The starting design was a helical minibinder of 87 residues, and the modelling found no reliable way to seat it on its target, a U2A'/phosphoprotein 32 family A C-terminal domain-containing protein from Cucujiformia. Every structure and outcome here was computed, and none was measured in a lab.

Target sequence: MFFFCFSINKINSLADFQYCKRLEELYIRQNDIRDLNEVVYLQNLSNLKNLWLGENPCSNTEGYRRAVLKALPQLQKLDNIAVTQEELRDAQRNGR

Starting design: MESSSEEIRKLFEEKKEEFKEMAEEIPEVGENPEEQVEQLMEVFNEISMEFLEILSKGEGSKELKELHNDMTRFFRRILKRFVKRLQ

A model of the two together, with the target as the first chain:
Amino acid sequence: MFFFCFSINKINSLADFQYCKRLEELYIRQNDIRDLNEVVYLQNLSNLKNLWLGENPCSNTEGYRRAVLKALPQLQKLDNIAVTQEELRDAQRNGR
Amino acid sequence: MESSSEEIRKLFEEKKEEFKEMAEEIPEVGENPEEQVEQLMEVFNEISMEFLEILSKGEGSKELKELHNDMTRFFRRILKRFVKRLQ
């Protein structure tokens, strides 16, 4: 299992992780990620299955979960809540 | 859990030095940057596993949380500088 825990660290960007291709789990709860578009940096992390991004400013955005799942369809769990196929279909449908 | 705290502290200092040496010895831009980033992150992952295990047992302390934050800031600072050179 390959995971990183950066919780409670005032991190404001996800760009540093874009080269960590073996990353399976990223715990970055309680940081300072303000722009939800930051999750695009994780898009090519095909092994990323579990993301904890809650308690960041971006997590207060309307449609947060849907937007994250649209950008990162490889996730199996987001903020400790299992991702369903129905959620993934809904995220792609509205995110044309 | 004093033994675990001291073990984590020693591991952090050991990995901190290893991480610093690896970052300073990495070749110029144009080599194999993806693999070098992965090597640096493996060092951080090892110590992160130990912290998570202690925290999951409810044995974390204020000192351990502060050490984890210091470790995270140190590794992130070096990694960020390295990643910038590879973009």

Each step altered the baseline, the best design up to that point.

## Step 1: positions 48, 83 and 86

The binder changes were S to V at position 48, V to Q at 83 and L to Q at 86, none of which had known contacts. The sequence containing them was predicted to bind more loosely and was dropped. It also lacked a dependable pose, so contacts offered no explanation.

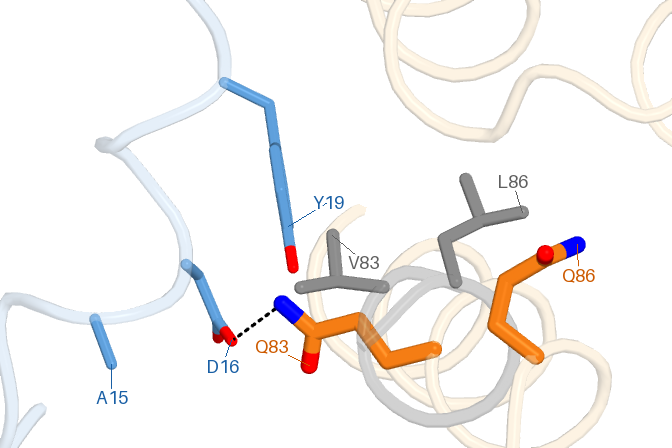
V to Q at 83 and L to Q at 86 near target A15, D16 and Y19, with old side chains gray, new ones orange and target residues blue. Throughout, dashed lines are the polar contacts of just the one model drawn; only those that persist from model to model count as bonds in the text.

## Step 2: positions 45 and 69

Next came N to S at position 45 and N to D at 69, again without known contacts. With these applied, modelled binding strengthened, giving a new baseline with a defined pose. S45 packed against target F4 and F6 and hydrogen-bonded to the C5 backbone, while D69 touched target K10. A small polar side chain may suit the approach to this strand, though either change could have been responsible.

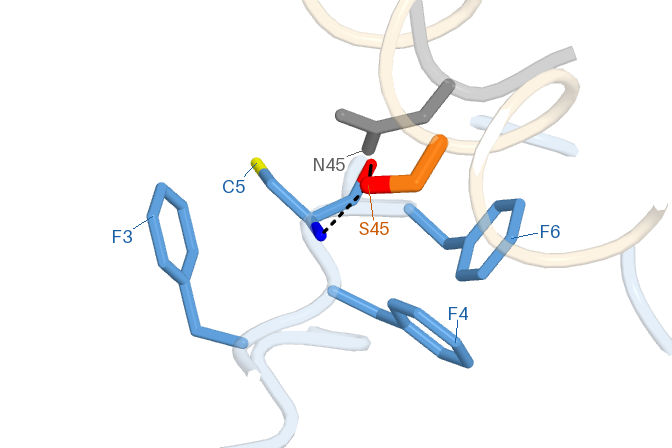
N to S at 45, with target F3, F4, C5 and F6.

## Step 3: positions 42 and 49

This step made E to K at position 42 and M to R at 49. E42 had rested on target F4, and M49 on F3 and C5. It seemed from the prediction that the pair left affinity far lower, and the baseline stood. No trustworthy pose remained, perhaps because two positive charges now faced a hydrophobic strand.

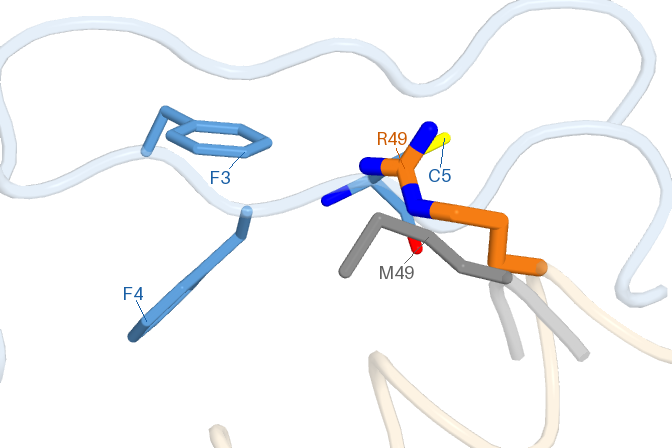
M to R at 49, with target F3, F4 and C5.

## Step 4: positions 48 and 76

The changes were S to N at position 48 and R to L at 76. S48 had hydrogen-bonded to target N9 and the C5 backbone, and R76 to N12. The variant's predicted grip tightened, and it became the baseline.

N48 kept both bonds, added one to the target's S7 backbone and packed on F6. L76 met target I11, although binder V37 lost its packing on Y19. The amide's extra bonding and the leucine's hydrophobic contact could each have helped.

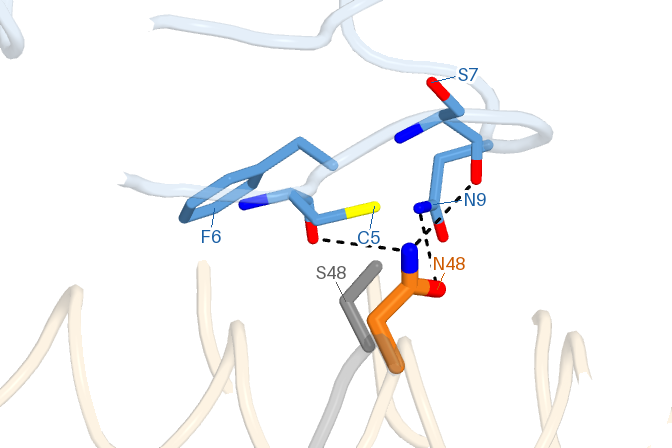
S to N at 48, with target C5, F6, S7 and N9.

## Step 5: position 49

Here M to R at position 49 was tried alone, replacing the methionine that lay against target F3 and C5. This sequence was predicted to bind far more loosely and was discarded. The pose became uncertain, suggesting that a charged side chain was a poor substitute on this nonpolar patch.

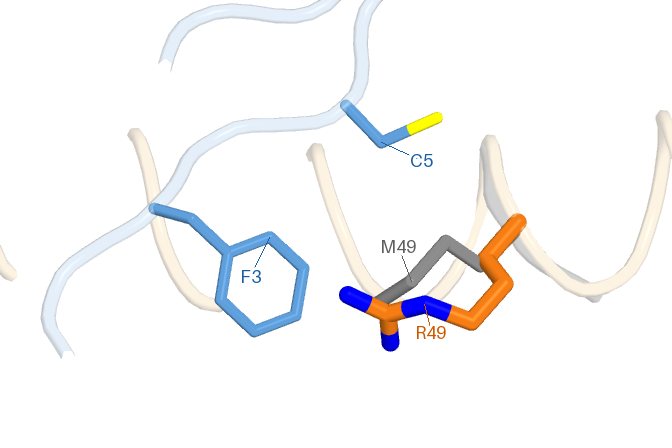
M to R at 49, with target F3 and C5.

## Step 6: positions 37 and 49

V to I at position 37 accompanied M to R at 49. V37 had only grazed target D16, Y19 and C20, while M49 covered F3 and C5. With both applied, computed binding weakened, and neither was kept.

In a shifted pose, I37 packed on target Y19 and R49 hydrogen-bonded to the M1 backbone. Binder L76 and L79 gained contacts as E38 lost some. Since arginine alone had fared worse, isoleucine apparently softened its cost.

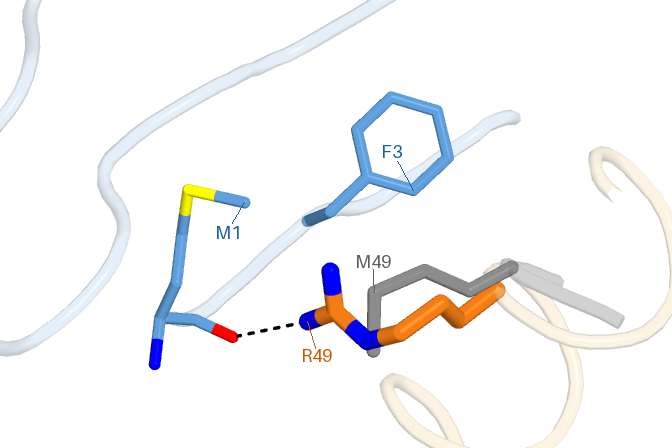
M to R at 49, with target M1 and F3.

## Step 7: positions 41, 72 and 82

This step combined M to A at position 41, T to S at 72 and F to L at 82. M41 had touched target F4, F6, D16, F17 and C20, T72 had packed against and hydrogen-bonded to N9, and F82 had no consistent partner. The trio appeared to leave predicted affinity higher and was carried forward.

The binder resettled with A41 on target F2 and F4, S72 on F6, and L82 still unengaged. Binder E38 lost contacts, but V37 regained target Y19, and E42 met F2 and formed a salt bridge with R22. Removing bulk may have allowed a better seating, though no change was isolated.

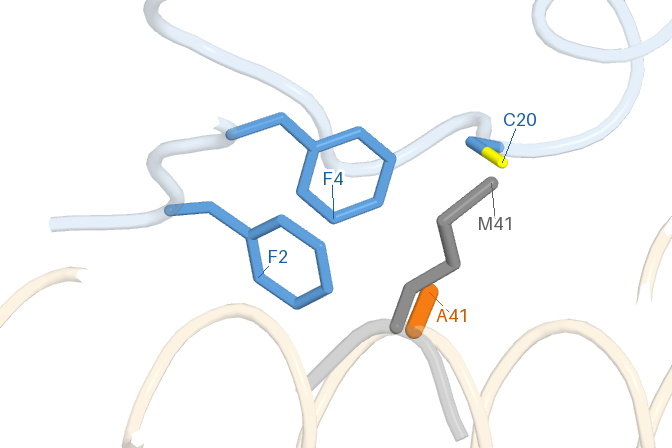
M to A at 41, with target F2, F4 and C20.

## Step 8: position 75

F to L at position 75 replaced a ring that packed against target F4 and F6. The modelled grip loosened, so phenylalanine stayed. L75 made no lasting contact, and binder N48 moved its backbone hydrogen bond from target C5 to F3. Leucine was hydrophobic too, but probably lacked the reach and flat face to engage those rings.

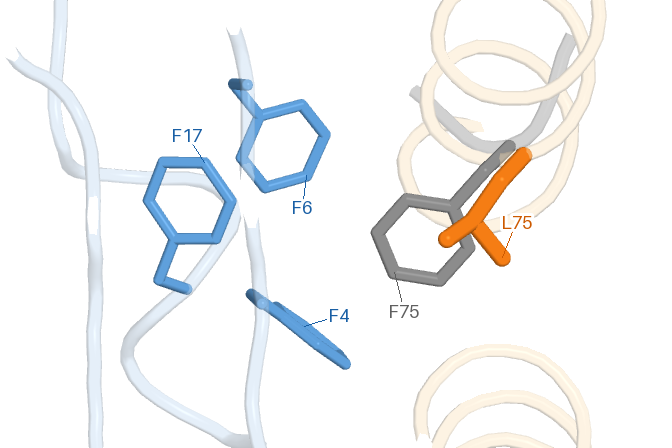
F to L at 75, with target F4, F6 and F17.

## Step 9: positions 41, 75 and 83

The changes were A to G at position 41, F to Y at 75 and V to L at 83. The old residues had touched target F2 and F4, F4 and F6, and D16 and Y19, respectively. The resulting sequence was predicted to bind far more loosely and was set aside. Without a credible pose, the cause stayed open: glycine can destabilize a helix, tyrosine's hydroxyl is costly to bury, and leucine adds bulk.

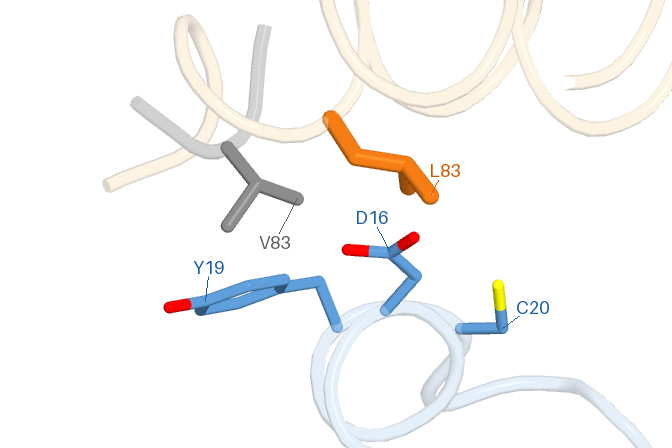
V to L at 83, with target D16, Y19 and C20.

## Step 10: positions 14, 17 and 80

E to K at positions 14 and 17 came with K to H at 80. The binder's two glutamates had no steady partners, whereas K80 formed a salt bridge with target D16. With these applied, predicted binding strengthened, and all three entered the baseline.

H80 both hydrogen-bonded to D16 and packed against it, which may have outweighed the salt bridge. The new lysines made no regular contact, but an indirect effect remained possible.

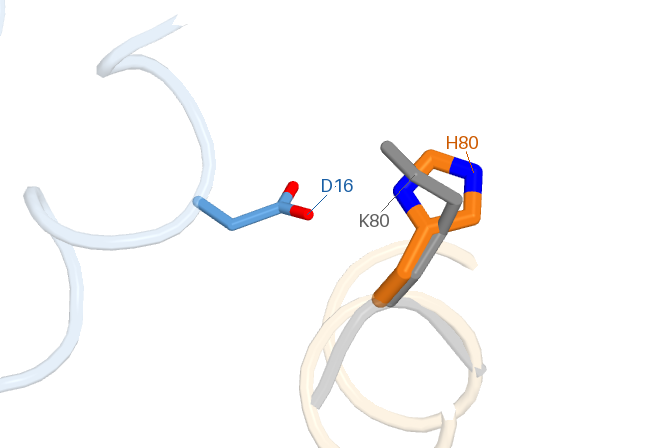
K to H at 80, with target D16.

## Step 11: positions 42 and 86

This step made E to R at position 42 and L to R at 86. E42 had packed on target F2 and paired with R22, and L86 had leaned on Y19. Computed affinity seemed to end up lower, and the baseline held.

Both arginines kept the packing, but R42 put a positive charge near target R22, a likely source of repulsion. As the pose moved, binder E38 took over the salt bridge, while V37 and F44 lost contacts.

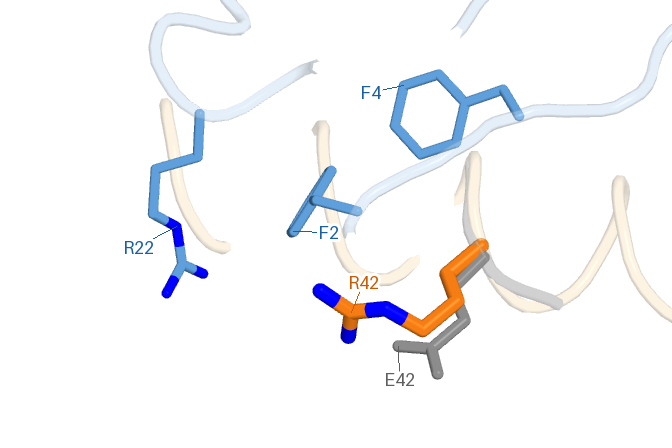
E to R at 42, with target F2, F4 and R22.

## Step 12: positions 41 and 48

The changes were A to I at position 41 and N to I at 48. A41 had sat on target F2 and F4, while N48 packed on F3 and F4 and hydrogen-bonded to the C5 backbone. The predicted grip loosened greatly, and both were dropped.

I41 touched target F2 and C20, and I48 held no stable contact. Crowding at 41 and the missing hydrogen bond at 48 were both plausible causes.

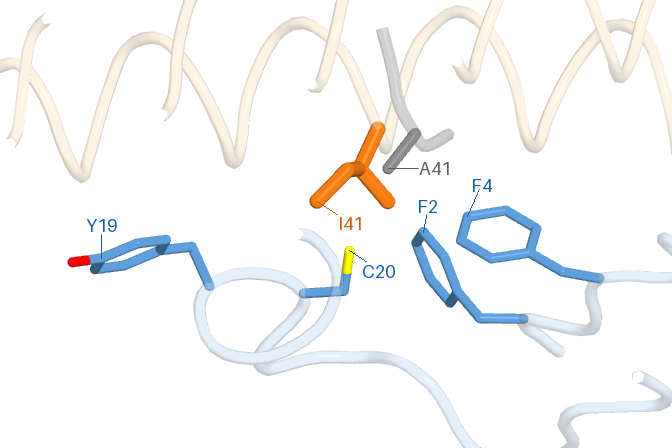
A to I at 41, with target F2, F4, Y19 and C20.

## Step 13: positions 45 and 79

S to T at position 45 was paired with L to Q at 79. S45 had touched target F2 and hydrogen-bonded to the F3 backbone, and L79 had packed on D16, F17 and C20. This sequence was predicted to bind far more loosely and was not kept.

T45 preserved serine's contacts and added packing on target F3. Q79 touched D16 and bonded to its backbone but lost F17 and C20, and binder V37 left Y19. Lost hydrophobic packing seemed the likelier cause, though threonine's extra bulk may have mattered.

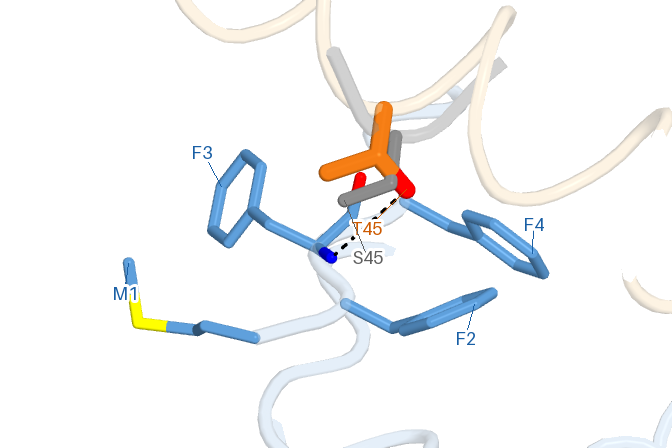
S to T at 45, with target M1, F2, F3 and F4.

## Step 14: position 45

S to F at position 45 replaced the serine that touched target F2 and bonded to the F3 backbone. With it applied, modelled binding weakened sharply, so serine remained. F45 packed on target M1, F2 and F3 but lost the hydrogen bond. Even beside aromatic residues, this site apparently suited a small hydroxyl better than a large ring.

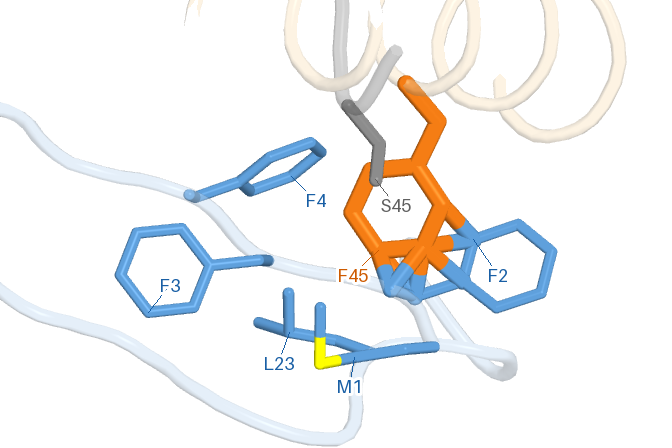
S to F at 45, with target M1, F2, F3, F4 and L23.

## Step 15: positions 42, 68 and 87

This step made E to M at position 42, H to V at 68 and Q to F at 87. E42 had engaged target F2 and R22, H68 had rested on C5, and Q87 had brushed Y19. The set appeared to leave predicted affinity far lower and was discarded. No convincing pose emerged. Methionine could not have kept the salt bridge, but the three effects were inseparable.

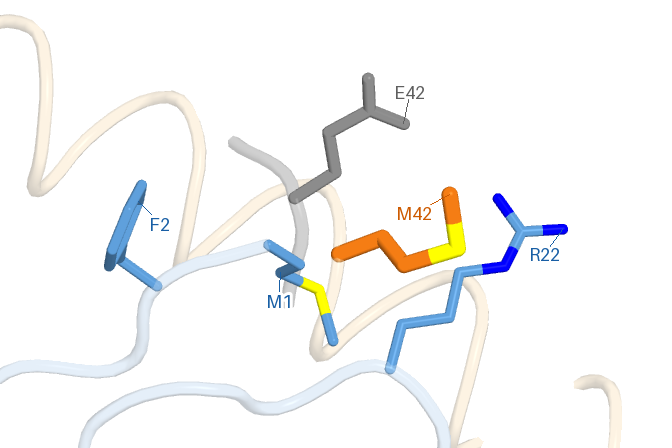
E to M at 42, with target M1, F2 and R22.

## Step 16: position 83

V to A at position 83 shortened a side chain that packed on target D16 and Y19. The variant's predicted grip tightened, and it became the baseline. A83 kept both contacts, while binder V37 gained target C20 and S45 added a hydrogen bond to the M1 backbone. The smaller residue probably let the helices settle more snugly.

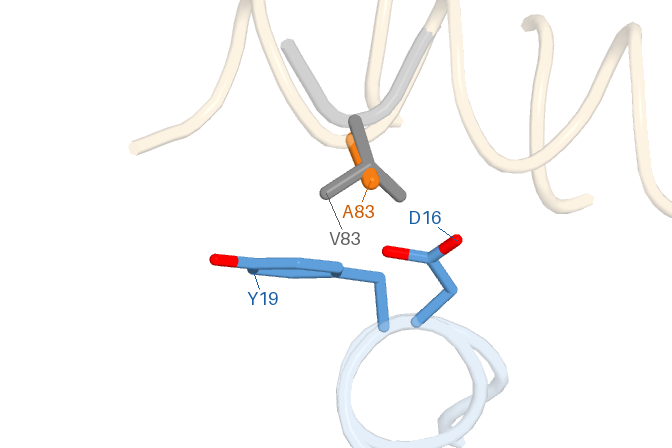
V to A at 83, with target D16 and Y19.

## What the target wants

The design from step 16 was the best overall, with a confidently modelled interface and far better predicted binding than the start.

Final design: MESSSEEIRKLFEKKKKEFKEMAEEIPEVGENPEEQVEQLAEVFSEINMEFLEILSKGEGSKELKELHDDMSRFFLRILHRLAKRLQ

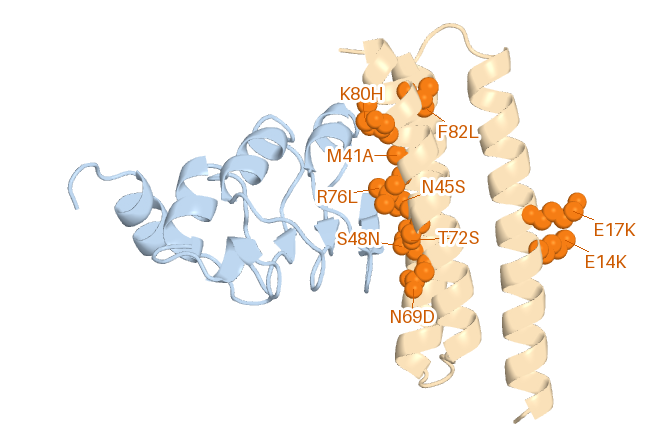
The whole final complex, with the target pale blue, the binder pale orange and side chains that differ from the start as orange spheres.

The binder's second and third helices carried the interface. The predictions favored hydrophobic cover for the target's aromatic strand: binder F44 and F75 on target F4 and F6, M49 on M1, and L52 on F3. They also favored binder L76 on target F6, I11 and F17, L79 on F17 and C20, and V37 and L86 on Y19.

Among these, the favored binder had small residues at 41, 72 and 83, with S45 and N48 hydrogen-bonding to the target's backbone. Binder D69 bonded to target S7 and H80 to D16, while E38 and E42 packed on R22 and F2, respectively.

The clearest things to avoid, each tested alone, were arginine at binder position 49, a large ring at 45 and leucine in place of the ring at 75. Combined changes also cautioned against positive charge at 42, glycine or isoleucine at 41, a nonpolar residue at 48 and a polar one at 79.